# Designing a minibinder for prefoldin subunit beta

The target is prefoldin subunit beta from unclassified Candidatus Bathyarchaeota.

Target sequence: MGSSDLGQLPQNVRERLLRLQQLQNTLQSLAAQRQRLELELSETERALKSLEDVPPERKIYKSVGALLVEKEKEAVVKELTERKELLEVRVKVLGRQEDKTRKRALELQKILQKELGIERGST

Starting binder: QRIFRIARQMMKAFGLPELSSEMMSALKQILRTYILAGEAADDDDDDDDADDDFDRDELRESLEDFFKVVRRLRKEEEEESQ

Predicted structure:
């Protein structure tokens, strides 16, 4: 089936194919953003776990742009905990949108398969 | 846009007139994903996305989840600020 010759299809089929491609691109973008945030979340969780064994009097340095800023353990734990919670809700929201976008793409794909006779269930 | 209006209304309803730079950035990212989803499923006569890919209930649910976290974080900061 190569790259479809969209010019030979009815206009509403061409519009649905273009919309499906757009939904798939959006889905890929949402998934990439979610995966990036999941990595940041994992890194934040690892930092919090590593701090569990650090004495409260030890100096900790946080990167702020090009500078390292001295921080107390309690302050760093608070900041990382807040970052973790913001990341968690952002991941949740992206997952919700990813699921909806995936469902819509699947529905449109089924419509197109019926209109184009592409279903593989022929025997 | 309606997305920004809904977000502003909910922010006021949660009693959050101002957000930190980090919280505002997170909000903008959430809103951007809903704008992106609306652009991909534009309803200019496509029959299957006539249900509004801009789903107000889903947007409100996501914003509710976000603002609950922000409100909790702000309350915790106030309690530790003596």
């Amino acid at each position: 089936m190569g790259s479809s010759d969209l010019g030979q299809l009815p206009q509403n089929v061409r519009e649905r194919l273009l919309r499906l491609q757009q939904l798939q691109n959006t889905l890929q973008s949402l998934a990439a953003q979610r995966q990036r945030l999941e990595l940041e979340l994992s890194e934040t969780e690892r930092a919090l776990k590593s701090l569990e064994d650090v004495p409260p009097e030890r100096k900790i340095y946080k990167s702020v742009g090009a500078l390292l800023v001295e921080k107390e353990k309690e302050a760093v734990v608070k900041e990382l905990t807040e970052r973790k919670e913001l990341l968690e809700v952002r991941v949740k929201v992206l997952g919700r949108q990813e699921d909806k976008t995936r469902k819509r793409a699947l529905e449109l794909q089924k419509i197109l398969q019926k209109e184009l006779g592409i279903e593989r269930g022929s025997t | 846009q309606r997305i920004f209006r809904i977000a502003r209304q909910m922010m006021k309803a949660f009693g959050l007139p101002e957000l930190s730079s980090e919280m505002m950035s997170a909000l903008k990212q959430i809103l951007r994903t809903y704008i992106l989803a609306g652009e991909a499923a534009d309803d200019d006569d496509d029959d299957d996305d006539a249900d509004d890919d801009f789903d107000r209930d889903e947007l409100r649910e996501s914003l509710e989840d976000f603002f609950k976290v922000v409100r909790r974080l702000r309350k915790e900061e106030e309690e530790e600020s003596q």

Every structure and outcome here is predicted, and none rests on a binding measurement.

## Around target Glu82 and Leu86

Problem: How does the starting binder respond to Q29E, Y34D, D52N and L73F?

Solution: Predicted affinity is far lower. Originally, binder Tyr34 on helix 2 rests against target Gln97, and Leu73 on helix 3 against target Glu82 and Leu86. The variant cannot be placed reliably, so its contacts offer no explanation.

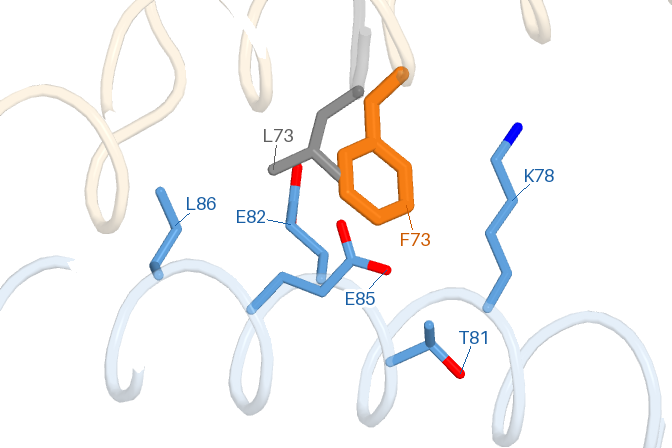
L73F near target Glu82, Glu85 and Leu86, with the old side chain gray, the new one orange and target residues blue. The close-ups each come from a single predicted structure, whose polar contacts are dashed; a bond that most other predictions lack is treated as absent in the text.

Problem: What about A26S, E61D, V70E and L73I?

Solution: The predicted effect is strongly negative, again without a dependable binding mode. Binder Val70 originally grazes target Leu86, a potentially poor neighbor for a charge, but the other substitutions may matter too.

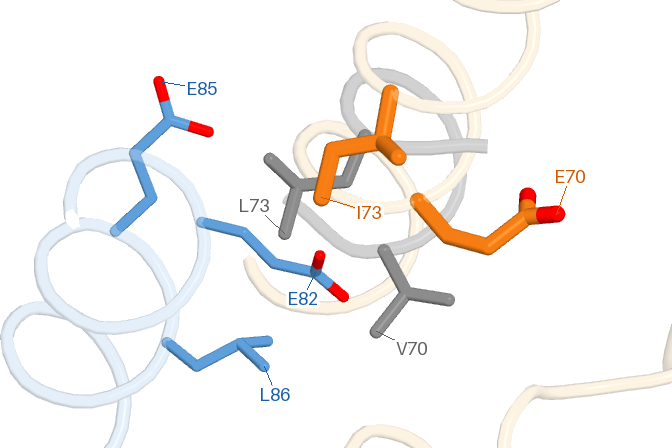
L73I and V70E beside target Glu82, Glu85 and Leu86.

Problem: What do E22M and M23Q in helix 2 do alongside D43G in the loop?

Solution: Predicted affinity is higher, and this variant becomes the incumbent. Binder Glu22 touched only target Leu86, whereas Met22 also reaches Glu82 and Arg83. Binder Gln23 trades a Leu86 contact for a hydrogen bond to target Glu82, while position 43 remains unengaged. Removing an acid near Glu82 plausibly helps.

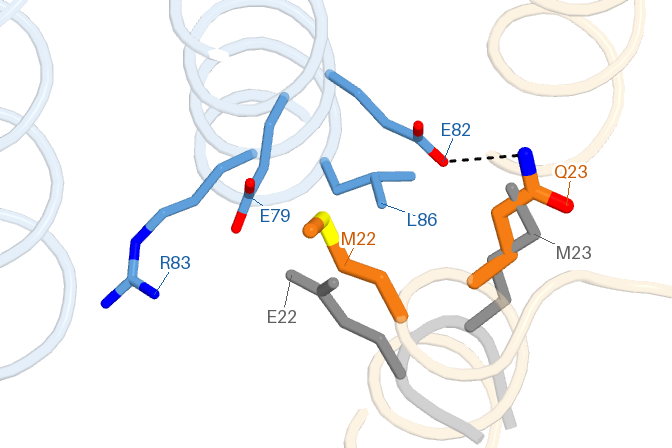
E22M and M23Q with target Glu82, Arg83 and Leu86.

## The binder's loop and helix faces

Problem: Do A37S, A40N, F54D and R72N matter?

Solution: Together they are predicted to be neutral and are not kept. Binder Phe54, in the loop, lay against target Lys100 and Arg104; Asp54 instead makes a backbone hydrogen bond to Lys100. Binder Arg72's salt bridge to target Glu85 disappears, suggesting that it is dispensable or compensated.

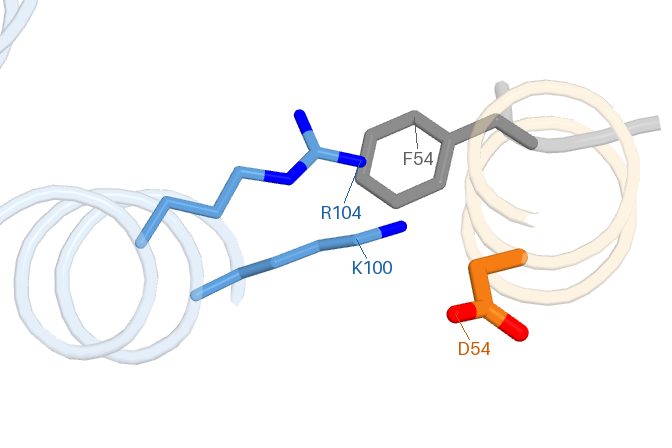
F54D with target Lys100 and Arg104.

Problem: How do Q29Y, T33K, Y34T and D65M fare?

Solution: They are predicted to be highly deleterious. Binder Lys33 hydrogen-bonds to target Gln33 but gives up threonine's contact with Gln97, and binder Thr34 only skims target Val93 and Gln97. Binder Met65 cannot keep aspartate's salt bridges to target Lys92 and Arg96. Lost packing and lost charge pairing may both contribute.

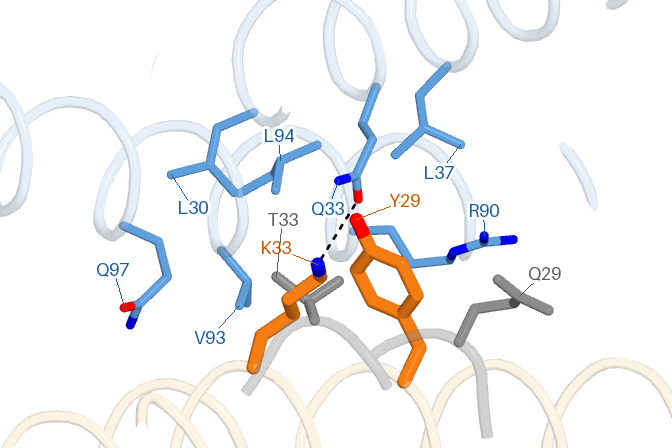
T33K and Q29Y among target Gln33, Arg90, Leu94 and Gln97.

Problem: What follows from S20H, I30L and S62F?

Solution: Predicted affinity is much lower. Both binder serines lose hydrogen bonds, Ser20 to target Glu82 and Ser62 to target Arg96, while binder Leu30 retains target Val93 but not Arg90. The ring of binder Phe62 covers more surface, yet neighboring Glu61 loses its salt bridge to target Arg96, perhaps through crowding.

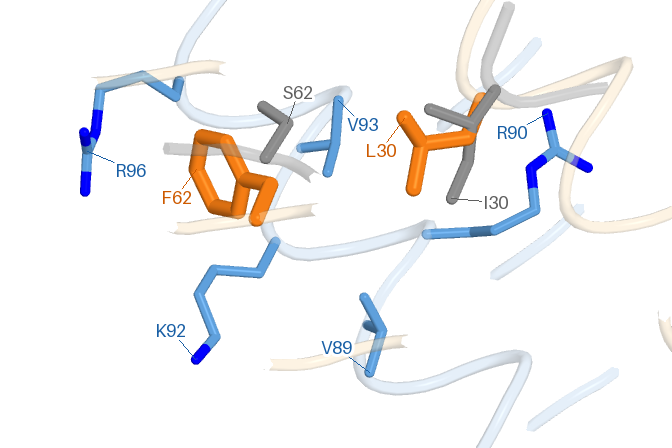
S62F and I30L facing target Arg90, Lys92, Val93 and Arg96.

Problem: What should we expect from T33S, V70F and R72N?

Solution: The predicted effect is large and negative. Binder Ser33 hydrogen-bonds to target Gln97 but, lacking threonine's methyl group, loses target Leu94. Binder Phe70 presses on target Leu86, which valine only brushed. R72N appeared in a neutral variant, so suspicion falls on the other two.

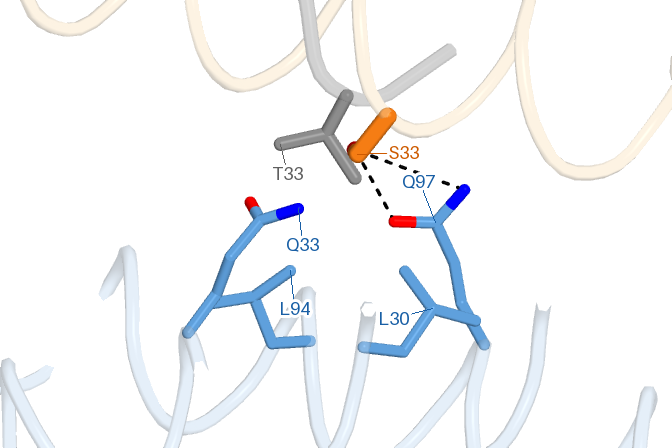
T33S near target Leu94 and Gln97.

Problem: How does helix 2 take Q29E, Y34L and A40H?

Solution: Predicted affinity is about unchanged, and the incumbent stays. Binder Glu29 preserves the contact with target Arg90, binder Leu34 keeps target Gln97 but not Val93, and binder His40 settles against target Gln22. New packing by binder Leu36 and Ala37 may offset the losses.

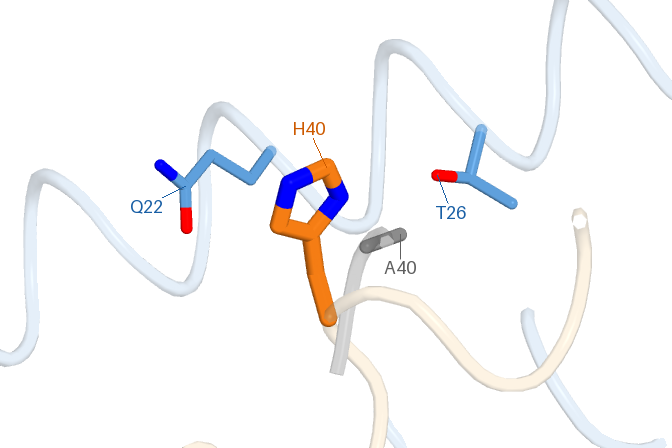
A40H beside target Gln22 and Thr26.

## Along the target's long helix

Problem: What happens with A26L, A40N, V69T and L73W?

Solution: This set is predicted to be severely deleterious. The incumbent's Ala26 sits against target Leu86 and Arg90, and its Leu73 against target Glu82. Larger side chains might not fit, but the variant's placement is too uncertain to tell.

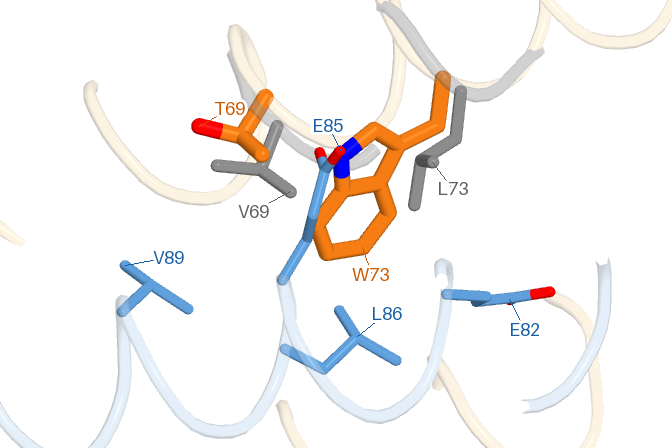
L73W and V69T, superimposed on the incumbent's pose, near target Glu82, Glu85, Leu86 and Val89.

Problem: And with A40S, D65W, R72Y and L73M?

Solution: Predicted affinity is far lower. Binder Trp65 lies across target Glu88, Val89 and Lys92, at the price of salt bridges to Lys92 and Arg96. Binder Ser62 also loses its hydrogen bond to Arg96, and binder Tyr72 leaves target Glu85 behind. Added bulk apparently cannot replace these polar links.

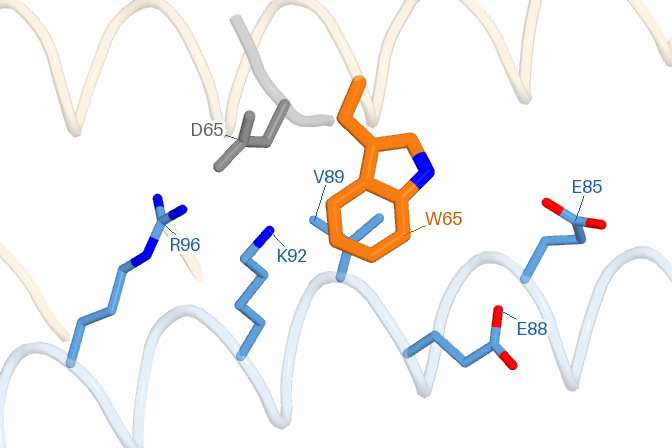
D65W with target Glu88, Val89, Lys92 and Arg96.

Problem: Where do K28D, D44T, S62D and L73Q lead?

Solution: They are predicted to be beneficial, and all enter the new incumbent. Binder Asp62 turns serine's hydrogen bond with target Arg96 into a salt bridge while still touching Val93. Binder Gln73 keeps leucine's contact with target Glu82 and adds hydrogen bonds to that residue's backbone and to target Glu85. Binder positions 28 and 44 make no lasting contact, so the helix 3 pair is the likelier cause, though neither is isolated.

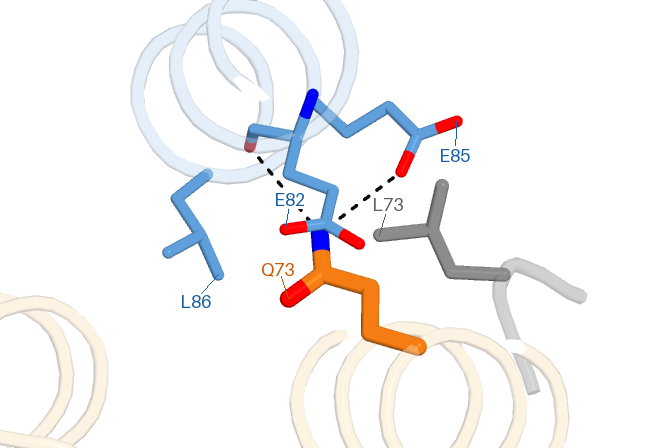
L73Q beside target Glu82, Glu85 and Leu86.

Problem: Do S25E, E39K and E58D shift the balance?

Solution: The predicted effect is negligible, so they are left behind. Binder Asp58 retains glutamate's salt bridges to target Arg96 and Lys100 but drops the hydrogen bond to Gln97. Binder Lys39 gains a backbone hydrogen bond to target Gln22, while position 25 stays clear of the target.

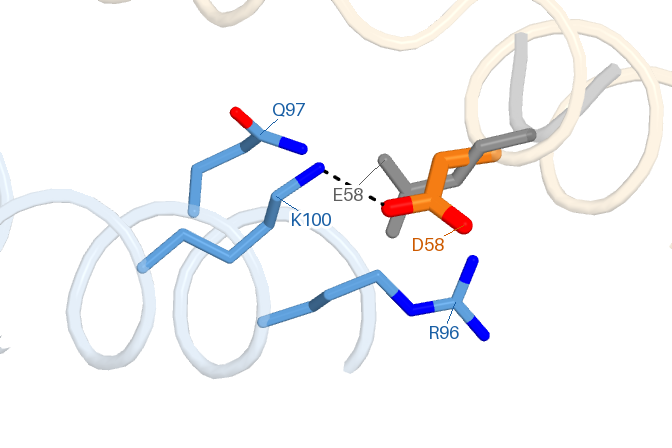
E58D with target Arg96, Gln97 and Lys100.

## Around target Gln97

Problem: What comes of M22A, A26L, Y34W and E77L?

Solution: The predicted effect is sharply negative. Binder Ala22 lacks methionine's reach, losing target Arg83 and scarcely meeting Leu86, which binder Leu26 now contacts. Binder Trp34 keeps target Gln97, but both it and Thr33 lose target Val93. Thinner hydrophobic packing is one possible reason.

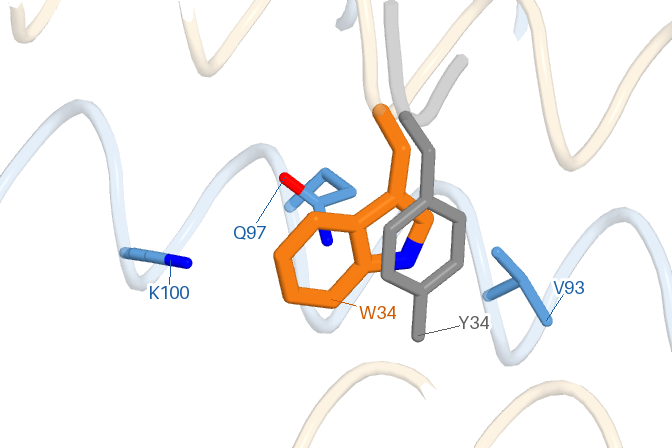
Y34W near target Val93, Gln97 and Lys100.

Problem: How do Y34N, G43I and D62R compare with the incumbent?

Solution: Predicted affinity is lower. Binder Arg62 hydrogen-bonds to target Gln97, but forfeits the Arg96 salt bridge and brings positive charge near target Lys100, probably a poor match. Binder Asn34 loses most of tyrosine's packing, although binder Ile43 gains some against target Arg19 and Gln22.

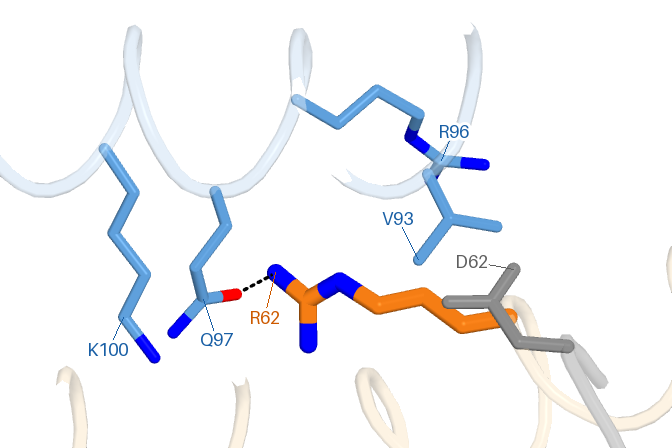
D62R among target Val93, Arg96, Gln97 and Lys100.

Problem: What is the effect of Q29L, A37R, Q73D and E77P?

Solution: They are predicted to be strongly deleterious. Binder Arg37 approaches target Arg104, and binder Asp73 faces target Glu82 and Glu85 without glutamine's hydrogen bonds, so repulsion is likely at both sites. Binder Leu29 cannot hydrogen-bond to target Arg90. Proline may also distort helix 3, whose Glu80 loses its salt bridge to target Lys78.

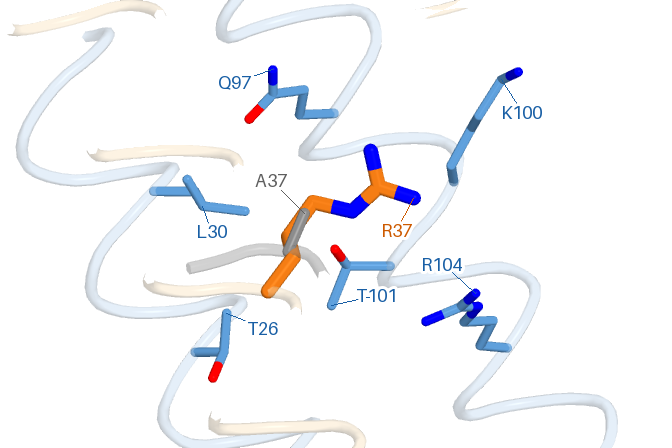
A37R near target Gln97, Lys100 and Arg104.

## The target's acidic and basic patches

Problem: What do A26V, D62E and Q73M bring?

Solution: The predicted effect is negative. Binder Met73 touches target Glu82, Glu85 and Leu86 but forms none of glutamine's hydrogen bonds. Binder Glu62 adds a salt bridge to target Lys92, and binder Val26 adds contact with Leu86. The missing hydrogen bonds, or the extra bulk, may outweigh these gains.

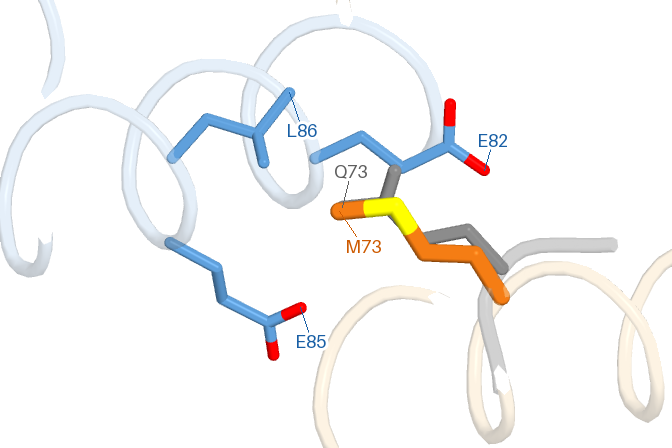
Q73M with target Glu82, Glu85 and Leu86.

Problem: How does the binder fare with Q29H, Y34R and E58S?

Solution: The variant is predicted to be neutral, and the incumbent remains. Binder His29 keeps the hydrogen bond to target Arg90 and adds one to Gln33. That may compensate for binder Ser58 losing glutamate's salt bridges and for binder Arg34 sitting near the similarly charged target Lys100.

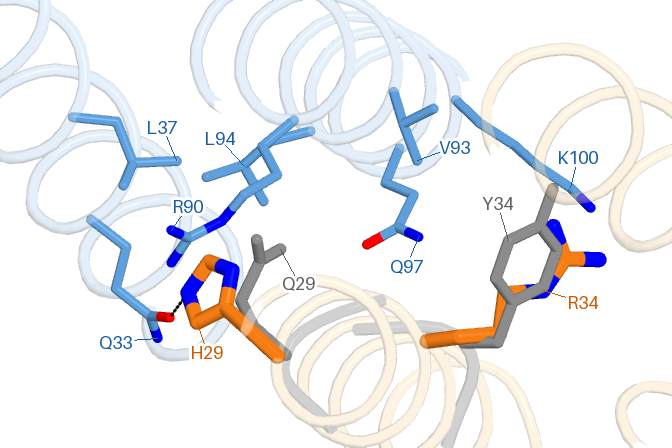
Q29H and Y34R with target Gln33, Arg90, Gln97 and Lys100.

## The interface as a whole

The best design by predicted affinity carries E22M, M23Q, K28D, D43G, D44T, S62D and L73Q: QRIFRIARQMMKAFGLPELSSMQMSALDQILRTYILAGEAADGTDDDDDADDDFDRDELREDLEDFFKVVRRQRKEEEEESQ

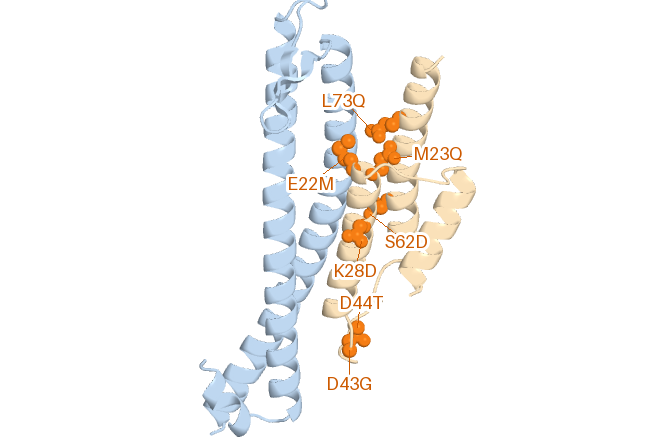
The final complex, with the target pale blue, the binder pale orange and side chains that differ from the start as orange spheres.

Because substitutions always come in groups, individual preferences are inferences. The predictions favor a close-fitting strip along target Leu86, Arg90, Val93 and Leu94, supplied by binder Met22, a small Ala26, Ile30, Thr33 and Phe66. At binder position 34, tyrosine serves, and leucine and arginine appear tolerable.

They also favor acids at binder positions 62 and 65, especially aspartate, opposite target Arg96 and Lys92. Binder position 73 appears to suit a neutral hydrogen-bonding side chain, glutamine, opposite target Glu82 and Glu85. The salt bridges from binder positions 58 and 72 look more negotiable.

The predictions disfavor enlarging binder Ala26, shortening Met22, replacing Thr33, putting short polar residues at 34 or aromatic rings at 62, 65, 70 or 73, and setting like charges against either charged patch.